Fitting a minibinder to a phosphoribosyltransferase

A tyrosine on a loop of the target, a phosphoribosyltransferase, is met by both helices of a 92-residue minibinder. Nearby lie more tyrosines, a glutamate-rich loop and a small hydrophobic patch. All structures and binding outcomes here are computed, with none measured in the lab.

The target: MKFRNREEAGKLLAGEIKRNLEKTEDVVILAIPRGGVPVAYYVSKETGIPFHMVVTKKITPPYEPEAAIGAIAPDGTFMISSYAYLSEKELEEAKKRALEGALEKLKKYSRGEEPYVKDKTVIVVDDGIATGYTAMVAGEYLKKRGAKKVILAVPVCPVDSVERVKKVFDQVICYHKDNTPFFAVGMFYEDFHQVTDDEMFNYIKKAEKEGLLYKKEGRE

The starting binder: MAYSDIFKEGDSEGEKKVKKIFFKIARGIHIPLVKIFRKIKKAKRAITGDDNTDVDPNDPLSDIFENFMLKLDAVIQKAMNKVLKKVKKKEQ

This is the structural model for those sequences.
Amino acid sequence: MKFRNREEAGKLLAGEIKRNLEKTEDVVILAIPRGGVPVAYYVSKETGIPFHMVVTKKITPPYEPEAAIGAIAPDGTFMISSYAYLSEKELEEAKKRALEGALEKLKKYSRGEEPYVKDKTVIVVDDGIATGYTAMVAGEYLKKRGAKKVILAVPVCPVDSVERVKKVFDQVICYHKDNTPFFAVGMFYEDFHQVTDDEMFNYIKKAEKEGLLYKKEGRE
Amino acid sequence: MAYSDIFKEGDSEGEKKVKKIFFKIARGIHIPLVKIFRKIKKAKRAITGDDNTDVDPNDPLSDIFENFMLKLDAVIQKAMNKVLKKVKKKEQ
């Protein structure tokens, strides 16, 4: 099975969400940037559910800054992989650096504003998961911010990750579950180009014009 | 996982020794693999001509590597648990 691109994946995922979601009142979509944003746009367009972003940052060890060993959210919520055998000093350095990056990402993508999700059902969307750590950190973060229910929705996931992510998510919607021993999200896409900031923000602008962008509303 | 996080309350001295040894073994396996992965990523960027600083650190190669490392660690943990069972039995 291969999706043509993130547009097709989003449309198919939207169908799966509709089958599995009883009501849309107080439901919001939060996409994991950048690759999750095109997917979430088409899910939003098909379902009518408004969307925005949830930012996280990969944690990397001090000795290898390009190899992820976990993830962190802007409030300091974090998870470290079991294979990350670090000294206490290495862990603290890695967390500090990643938290600074998460806060910078929050400024760049969300104008420094953390998502407003109190009493909402939140659907976290990405273009797929592999280990699920980034998604799980996003889910825990959103629970801490008062989400009533957190749902993971992705076009593709490995069978092995479903049980792991269920420890965080109240519901997991995966359009295509796959049991390949060497799973990568990009294997399931013909076009899996790197989404740029410009491309991502173009989807955000389109969503705003179409009334699909989730905004923090004033309290009146 | 930090070094202090591998120990449980109630671990015997023998169990602590095993956990310390396996931490060193696992670290000695994992760090070189992480560094090899970095070299593979650098080589791919050189071949594709992509010197873009906007490269997402969650690229598809990272997915394969991270999943592989989790599976490898599960094997190491299984081996450690077998040794821990033998130590616990001997100390009883």
């Amino acid at each position: 099975m291969k999706f043509r691109n993130r547009e097709e994946a989003g449309k198919l995922l939207a169908g799966e969400i509709k089958r599995n979601l009883e009501k849309t009142e107080d439901v919001v979509i939060l996409a994991i940037p950048r690759g999750g944003v095109p997917v979430a746009y088409y899910v939003s367009k098909e379902t009518g559910i408004p969307f925005h972003m949830v930012v996280t940052k990969k944690i990397t060890p001090p000795y290898e800054p390009e190899a992820a060993i976990g993830a962190i959210a802007p409030d300091g919520t974090f998870m470290i992989s079991s294979y990350a055998y670090l000294s206490e000093k290495e862990l603290e350095e890695a967390k500090k650096r990643a938290l600074e990056g998460a806060l910078e990402k929050l400024k760049k993508y969300s104008r420094g504003e953390e998502p407003y999700v109190k009493d909402k059902t939140v659907i976290v969307v990405d273009d797929g998961i592999a280990t699920g750590y980034t998604a799980m950190v996003a889910g825990e973060y959103l629970k801490k911010r008062g989400a009533k229910k957190v749902i993971l929705a992705v076009p593709v996931c490995p069978v092995d990750s479903v049980e792991r992510v269920k420890k965080v998510f109240d519901q997991v919607i995966c359009y295509h579950k796959d049991n390949t021993p060497f799973f990568a999200v990009g294997m399931f896409y013909e076009d899996f180009h790197q989404v740029t900031d410009d491309e991502m923000f173009n989807y955000i602008k389109k969503a705003e014009k179409e009334g699909l962008l989730y905004k923090k509303e004033g309290r009146e | 996982m930090a070094y202090s996080d591998i120990f449980k309350e109630g671990d015997s001295e023998g169990e602590k020794k095993v956990k310390k040894i396996f931490f060193k073994i696992a670290r000695g396996i994992h760090i070189p693999l992480v560094k090899i992965f970095r070299k593979i990523k650098k080589a791919k960027r050189a071949i594709t001509g992509d010197d873009n600083t906007d490269v997402d650190p969650n690229d598809p190669l990272s997915d394969i590597f991270e999943n592989f490392m989790l599976k490898l660690d599960a094997v190491i943990q299984k081996a450690m648990n077998k040794v821990l069972k033998k130590v616990k039995k001997k100390e009883q």

Each candidate makes changes to the reference, the best binder so far. Initially, the binder's Phe23, Ala26, Arg27 and His30 in helix 1 and Asp73 and Gln77 in helix 2 surround that tyrosine, the target's Tyr85.

Carrying Y3N+D50E, the binder is predicted to bind like the reference. In the N-terminal loop, Asn3 hydrogen bonds to the backbone of the target's Leu86, as Tyr3 did, though the binder's Met1 and Ser4 lose their bonds. Asp50, also in a loop, only grazed the target's Gln194, so little is lost when Glu50 finds no lasting partner.

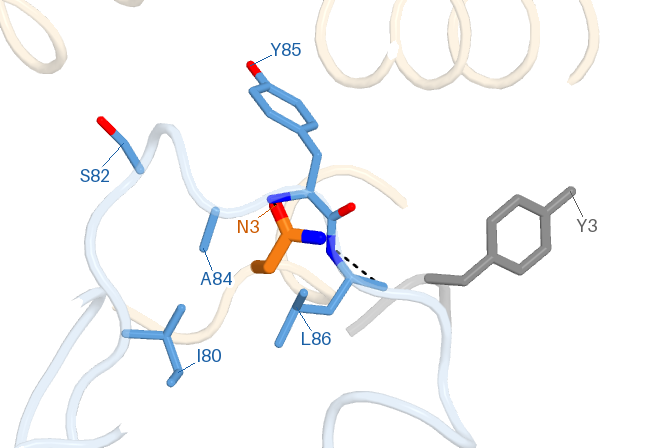
Y3N near the target's Tyr85 and Leu86, with the old binder laid onto the new pose, the old side chain gray, the new one orange and target residues blue. Here and below, any dashes link polar atoms that lie close in one sampled model; the text follows the consensus of the predictions, so the two can differ.

Computationally, R27L+M69E compares unfavorably with the reference. The binder's Arg27 lay against the target's Tyr85, hydrogen bonded to its backbone and formed a salt bridge with Glu90. Leucine keeps only the nonpolar contact. In helix 2, Met69 rested on the target's Tyr83, and the charged Glu69 does not. Either loss could be responsible.

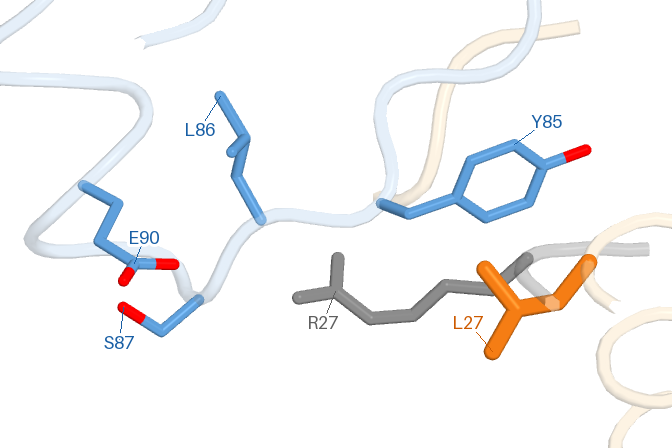
R27L beside the target's Tyr85 and Glu90.

Per the model, Y3N+L70I probably leaves recognition of the target intact. Asn3 again holds the backbone of the target's Leu86. In helix 2, Leu70 touched the target's Tyr83, Thr131 and Tyr133. Isoleucine, similar in size but branched closer to the backbone, misses Tyr133, apparently at little cost.

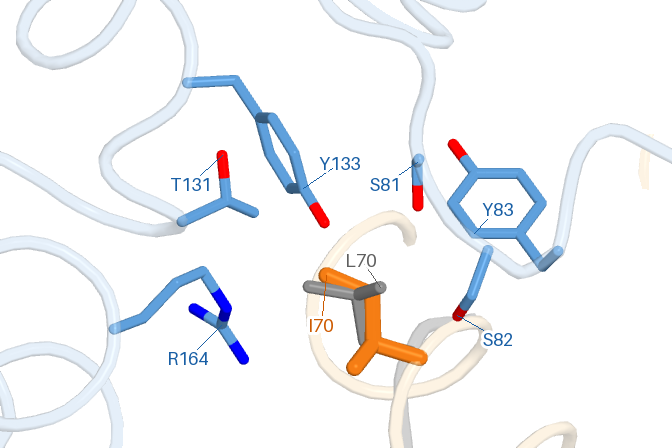
L70I among the target's Tyr83, Thr131 and Tyr133.

Benchmarked against the reference, R27K+E66I ranks lower for predicted binding. Lys27 preserves the salt bridge to the target's Glu90 but not the hydrogen bond to the Tyr85 backbone, which the leucine also lacked. Meanwhile the binder's Glu66, in helix 2, gives up a salt bridge with the target's Lys58 for an isoleucine contact with Thr131. Both changes remove a polar link, and their effects cannot be separated.

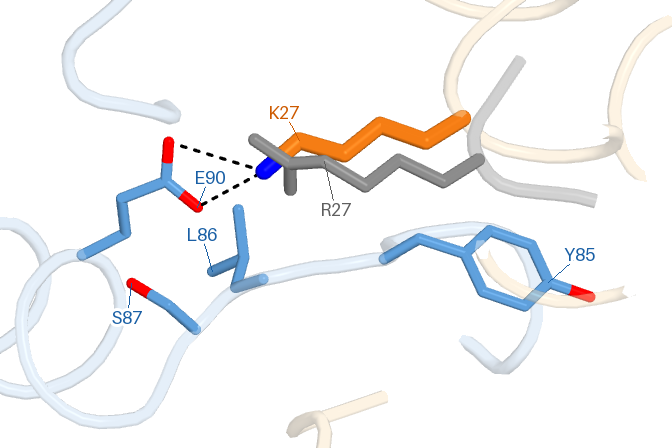
R27K beside the target's Tyr85 and Glu90.

Next is Y3E+R45E, modelled to bind as tightly as the reference. Glu3 pairs with the target's Leu86 backbone to backbone, which needs no particular side chain. In helix 1, Glu45 replaces a salt bridge to the target's Glu66 with a close approach of like charges. That ought to repel, and the contacts don't explain why it is tolerated.

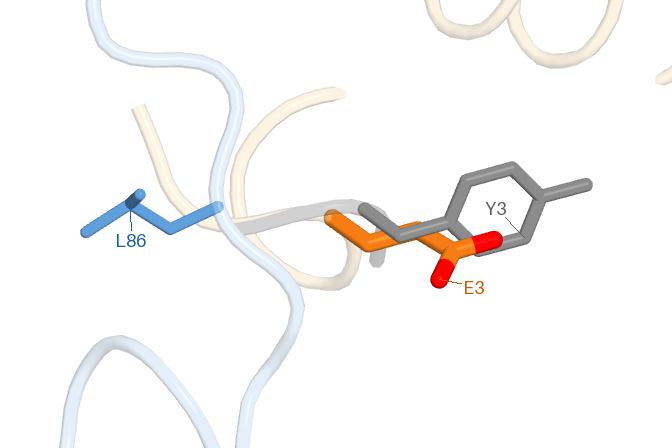
Y3E next to the target's Leu86.

For V34F+F37H, the predicted call is improved binding. In helix 1, Val34 reached only the target's Glu64 and Ala67. The larger Phe34 also meets Pro61, Tyr63, Ile69 and Tyr83, as though filling a hydrophobic hollow that valine left open. His37 keeps the old phenylalanine's contact with the target's Ala67, touches Glu66 and adds a hydrogen bond to Glu64. Both changes look plausible as contributors, and both go into the new reference.

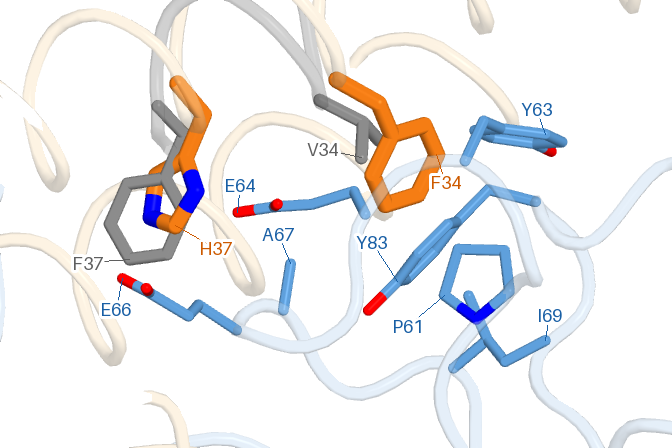
V34F and F37H among the target's Pro61, Tyr63, Glu64, Glu66, Ala67, Ile69 and Tyr83.

With H30I+H37N, the binder is expected to match the reference. His30 touched the target's Tyr83 and Tyr85, while Ile30 touches only Tyr85. Asn37 loses the histidine's hydrogen bond and just brushes the target's Ala67. Since those contacts can go without an evident penalty, Phe34 seems the likelier source of the previous gain.

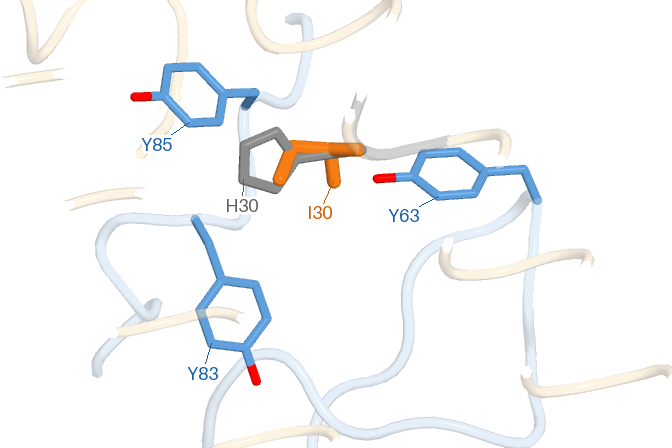
H30I near the target's Tyr63, Tyr83 and Tyr85.

In the calculations, F23W+V55P binds comparably to the reference. Trp23 maintains phenylalanine's contacts with the target's Tyr85 and Leu86 and extends to Ser87, so there seems to be room for a larger ring. In the loop between the binder's helices, Pro55 stays against the target's Lys58 and Glu66 while exchanging Ala67 for Thr60.

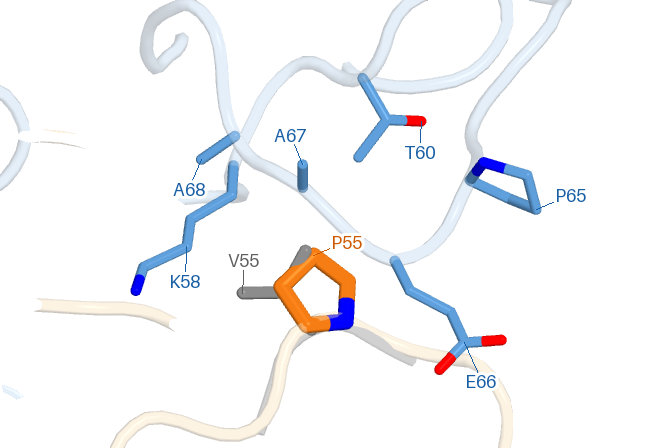
V55P near the target's Lys58, Thr60, Glu66 and Ala67.

The model suggests that I64V+Q77W leaves recognition much as it is. Both changes are in helix 2. The shorter Val64 still meets the target's Phe182 but no longer reaches Met187. Trp77, whose ring NH can donate a hydrogen bond, bonds to the target's Tyr85 as glutamine did.

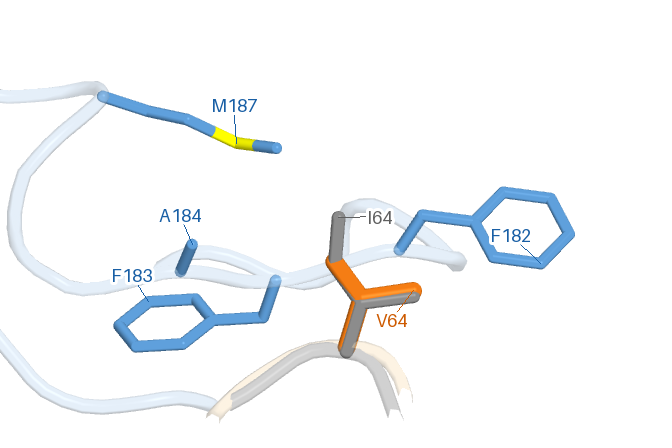
I64V near the target's Phe182 and Met187.

Set against the reference, D63E+K71R ranks equally for predicted binding. In helix 2, Asp63 sat against the target's Ala130 and Ala184 and hydrogen bonded to the Val185 backbone. Glutamate does the same and adds nonpolar contact with Val185. Arg71 retains lysine's bond to the target's Pro181 backbone and gains a salt bridge with Asp160. The binder's His37 loses its contacts, however, and the extra interactions bring no net gain.

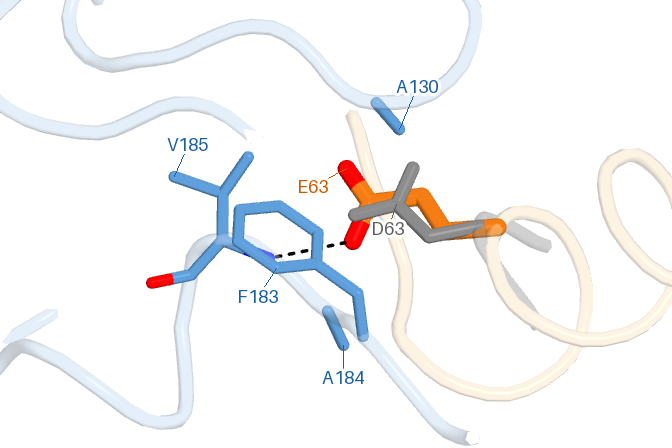
D63E beside the target's Ala130, Ala184 and Val185.

F23I+D63S gives a looser binder than the reference in the model. Ile23 touches the target's Tyr85 but lets go of Leu86, which both aromatic side chains reached. Ser63 hardly meets the target and loses the bond to its Val185 backbone, probably being too short and lacking a carboxylate. Either change, or both, may account for the decline.

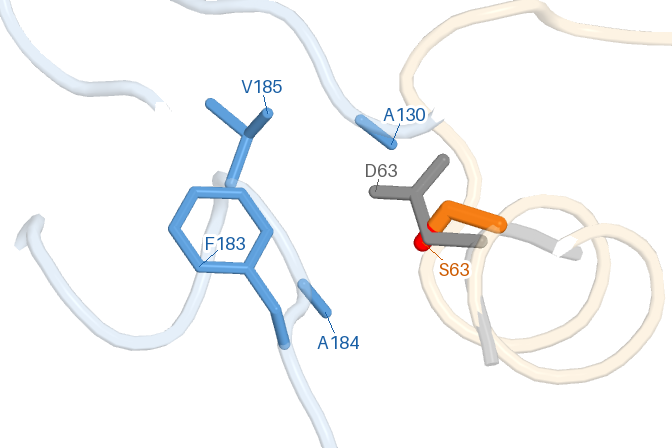
D63S near the target's Ala130, Phe183, Ala184 and Val185.

The computed verdict on F23E+D54P is weakened binding. Glu23 puts a charge where a ring lay against the target's Tyr85 and Leu86, and it only skims Tyr85. In the connecting loop, Pro54 forfeits aspartate's salt bridge to the target's Lys57. Both candidates without an aromatic at binder position 23 fall behind, which suggests the ring matters, though each carries a second change.

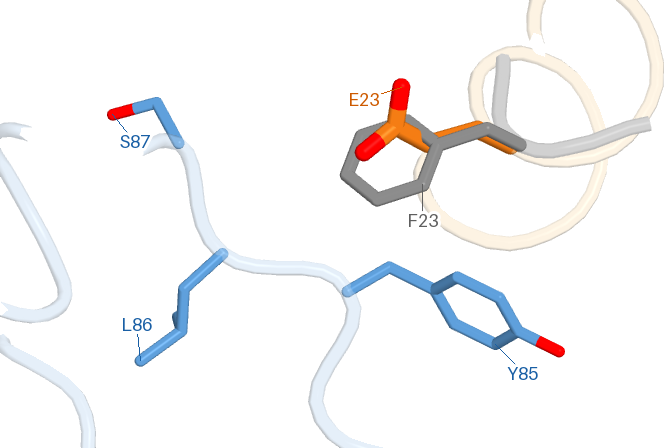
F23E near the target's Tyr85, Leu86 and Ser87.

Carrying H30A+H37L, the binder is predicted to perform like the reference. Ala30 retains contact with the target's Tyr85 but not Tyr83, and Leu37 makes only a glancing contact with Ala67. Again, neither histidine appears essential. The binder's Asp54 also loses its salt bridge here, which points toward Glu23 as the previous candidate's problem.

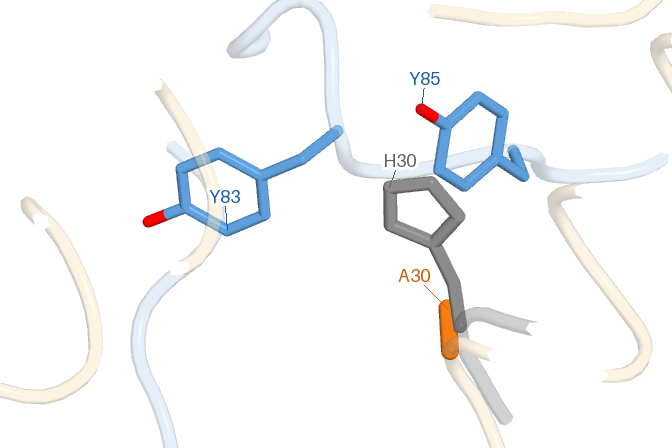
H30A near the target's Tyr83 and Tyr85.

Computationally, R27Q+D56N is on a par with the reference. Gln27 loses the salt bridge to the target's Glu90 but still lies against Tyr85 and bonds to its backbone. Lysine kept the charge and lost that bond in a candidate that fell behind, so the bond may matter more than the charge. Loop position 56 of the binder only grazes the target's Gln194 with either side chain.

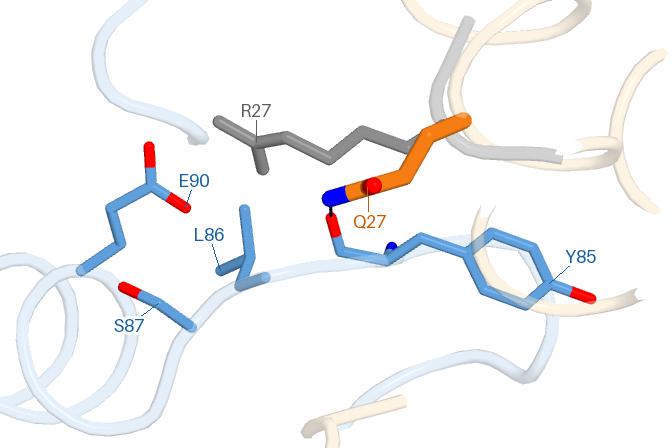
R27Q beside the target's Tyr85 and Glu90.

According to the model, K41Y+Q77I probably impairs recognition. In helix 1, Tyr41 touches the target's Glu66 as lysine did, but brings no positive charge to that acidic loop, and the binder's Arg45 loses its salt bridge there. Ile77 cannot hydrogen bond to the target's Tyr85 as glutamine and tryptophan did. Yet that bond also vanished harmlessly with H30A+H37L, so its loss is an incomplete explanation.

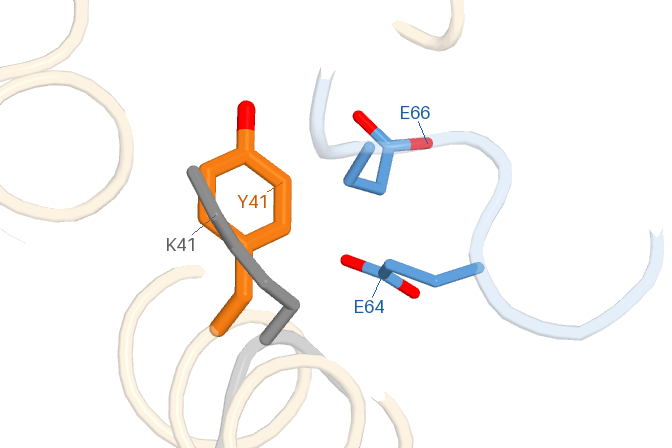
K41Y near the target's Glu64 and Glu66.

Measured against the reference in the model, K41H+D63E ranks lower for binding. Glu63 makes the same contacts as when it was tolerated alongside K71R, which casts suspicion on His41. It still touches the target's Glu66, so contact alone does not explain the result. Histidine is mostly uncharged, and like tyrosine it may suit the nearby glutamates less well than a flexible, positive lysine.

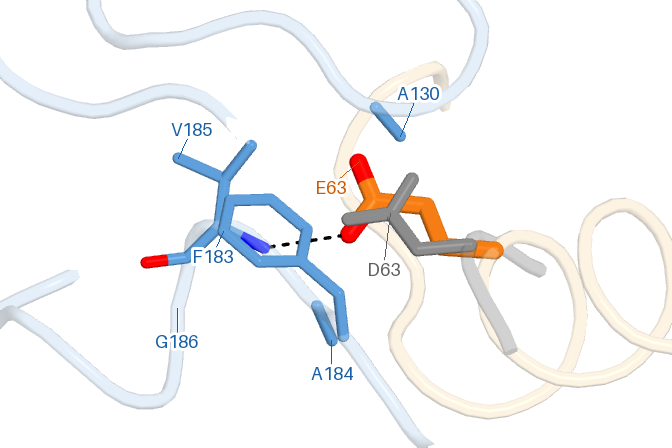
D63E beside the target's Ala130, Ala184 and Val185.

With A26W+L70F, the result is a looser predicted binder than the reference. Trp26 adds much bulk but, like alanine, contacts only the target's Tyr85. Phe70 keeps leucine's partners and also reaches the target's Ser81 and Arg164, while the binder's His30 loses touch with Tyr83. Crowding by either ring is possible, though the contacts do not establish it.

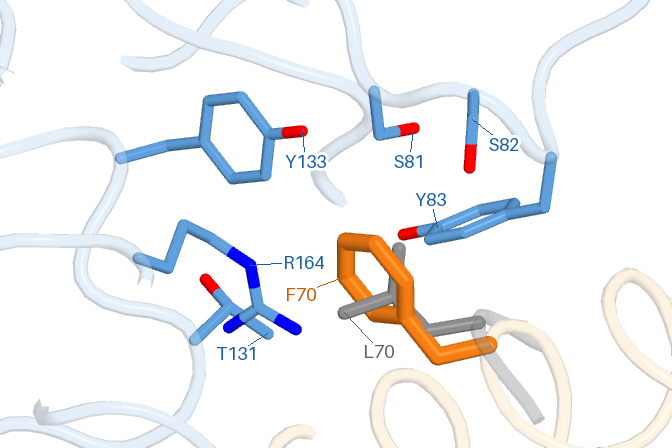
L70F among the target's Ser81, Tyr83, Thr131, Tyr133 and Arg164.

For H30M+P60A, the computed call is improved binding, and this becomes the reference. Met30 lies against the target's Tyr83 and Tyr85, as histidine did, whereas isoleucine and alanine missed Tyr83. A flexible, nonpolar chain may fit those rings better. Ala60, in helix 2, only skims the target's Ala184, like the proline, but could alter the local backbone. Nearby, the binder's Val55 gains a backbone hydrogen bond to the target's Lys58, and Arg38 regains a salt bridge with Glu64. Both have also appeared without a gain, so the cause remains open.

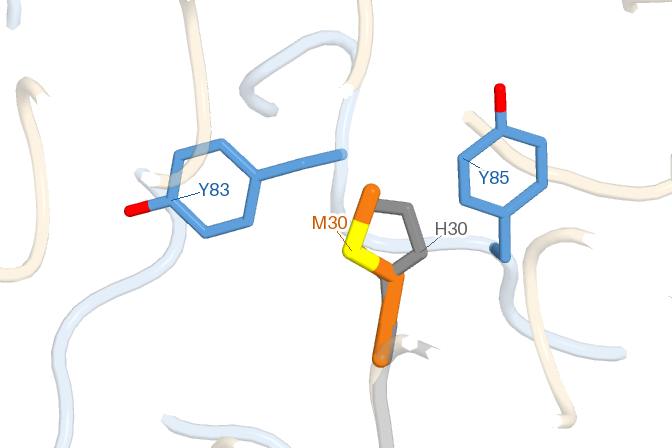
H30M beside the target's Tyr83 and Tyr85.

The best design overall therefore carries H30M+V34F+F37H+P60A. It is predicted to bind far better than the starting binder, with a confidently modelled interface.

Its sequence: MAYSDIFKEGDSEGEKKVKKIFFKIARGIMIPLFKIHRKIKKAKRAITGDDNTDVDPNDALSDIFENFMLKLDAVIQKAMNKVLKKVKKKEQ

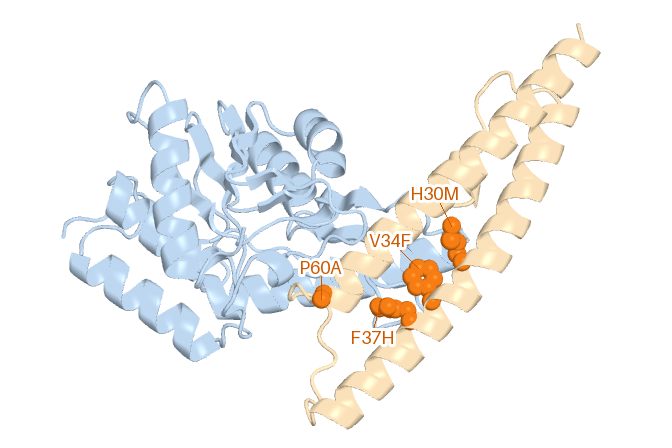
The whole final complex, with the target pale blue, the binder pale orange and the side chains that differ from the start as orange spheres.

The predictions favor a binder that covers the target's Tyr83 and Tyr85 and fills the space by Tyr63 and Ile69. On the binder, that means phenylalanine at 34, an aromatic at 23, methionine at 30 and a medium aliphatic side chain at 70. Because changes came in pairs, these individual preferences are inferences.

Among polar positions, the predictions favor arginine or glutamine at 27 to bond with the target's Tyr85 backbone, an acid at 63 for its Val185 backbone, and lysine at 41 beside its acidic loop. The binder's Arg38, Asp73 and Gln77 supply further polar links, while positions 3 and 37 look forgiving. The changes to avoid are those found in candidates with weaker predicted binding: losing the ring at 23, the backbone bonds at 27 or 63, or the charge at 41; making 69 acidic or 66 nonpolar; and adding large rings at 26 and 70 together.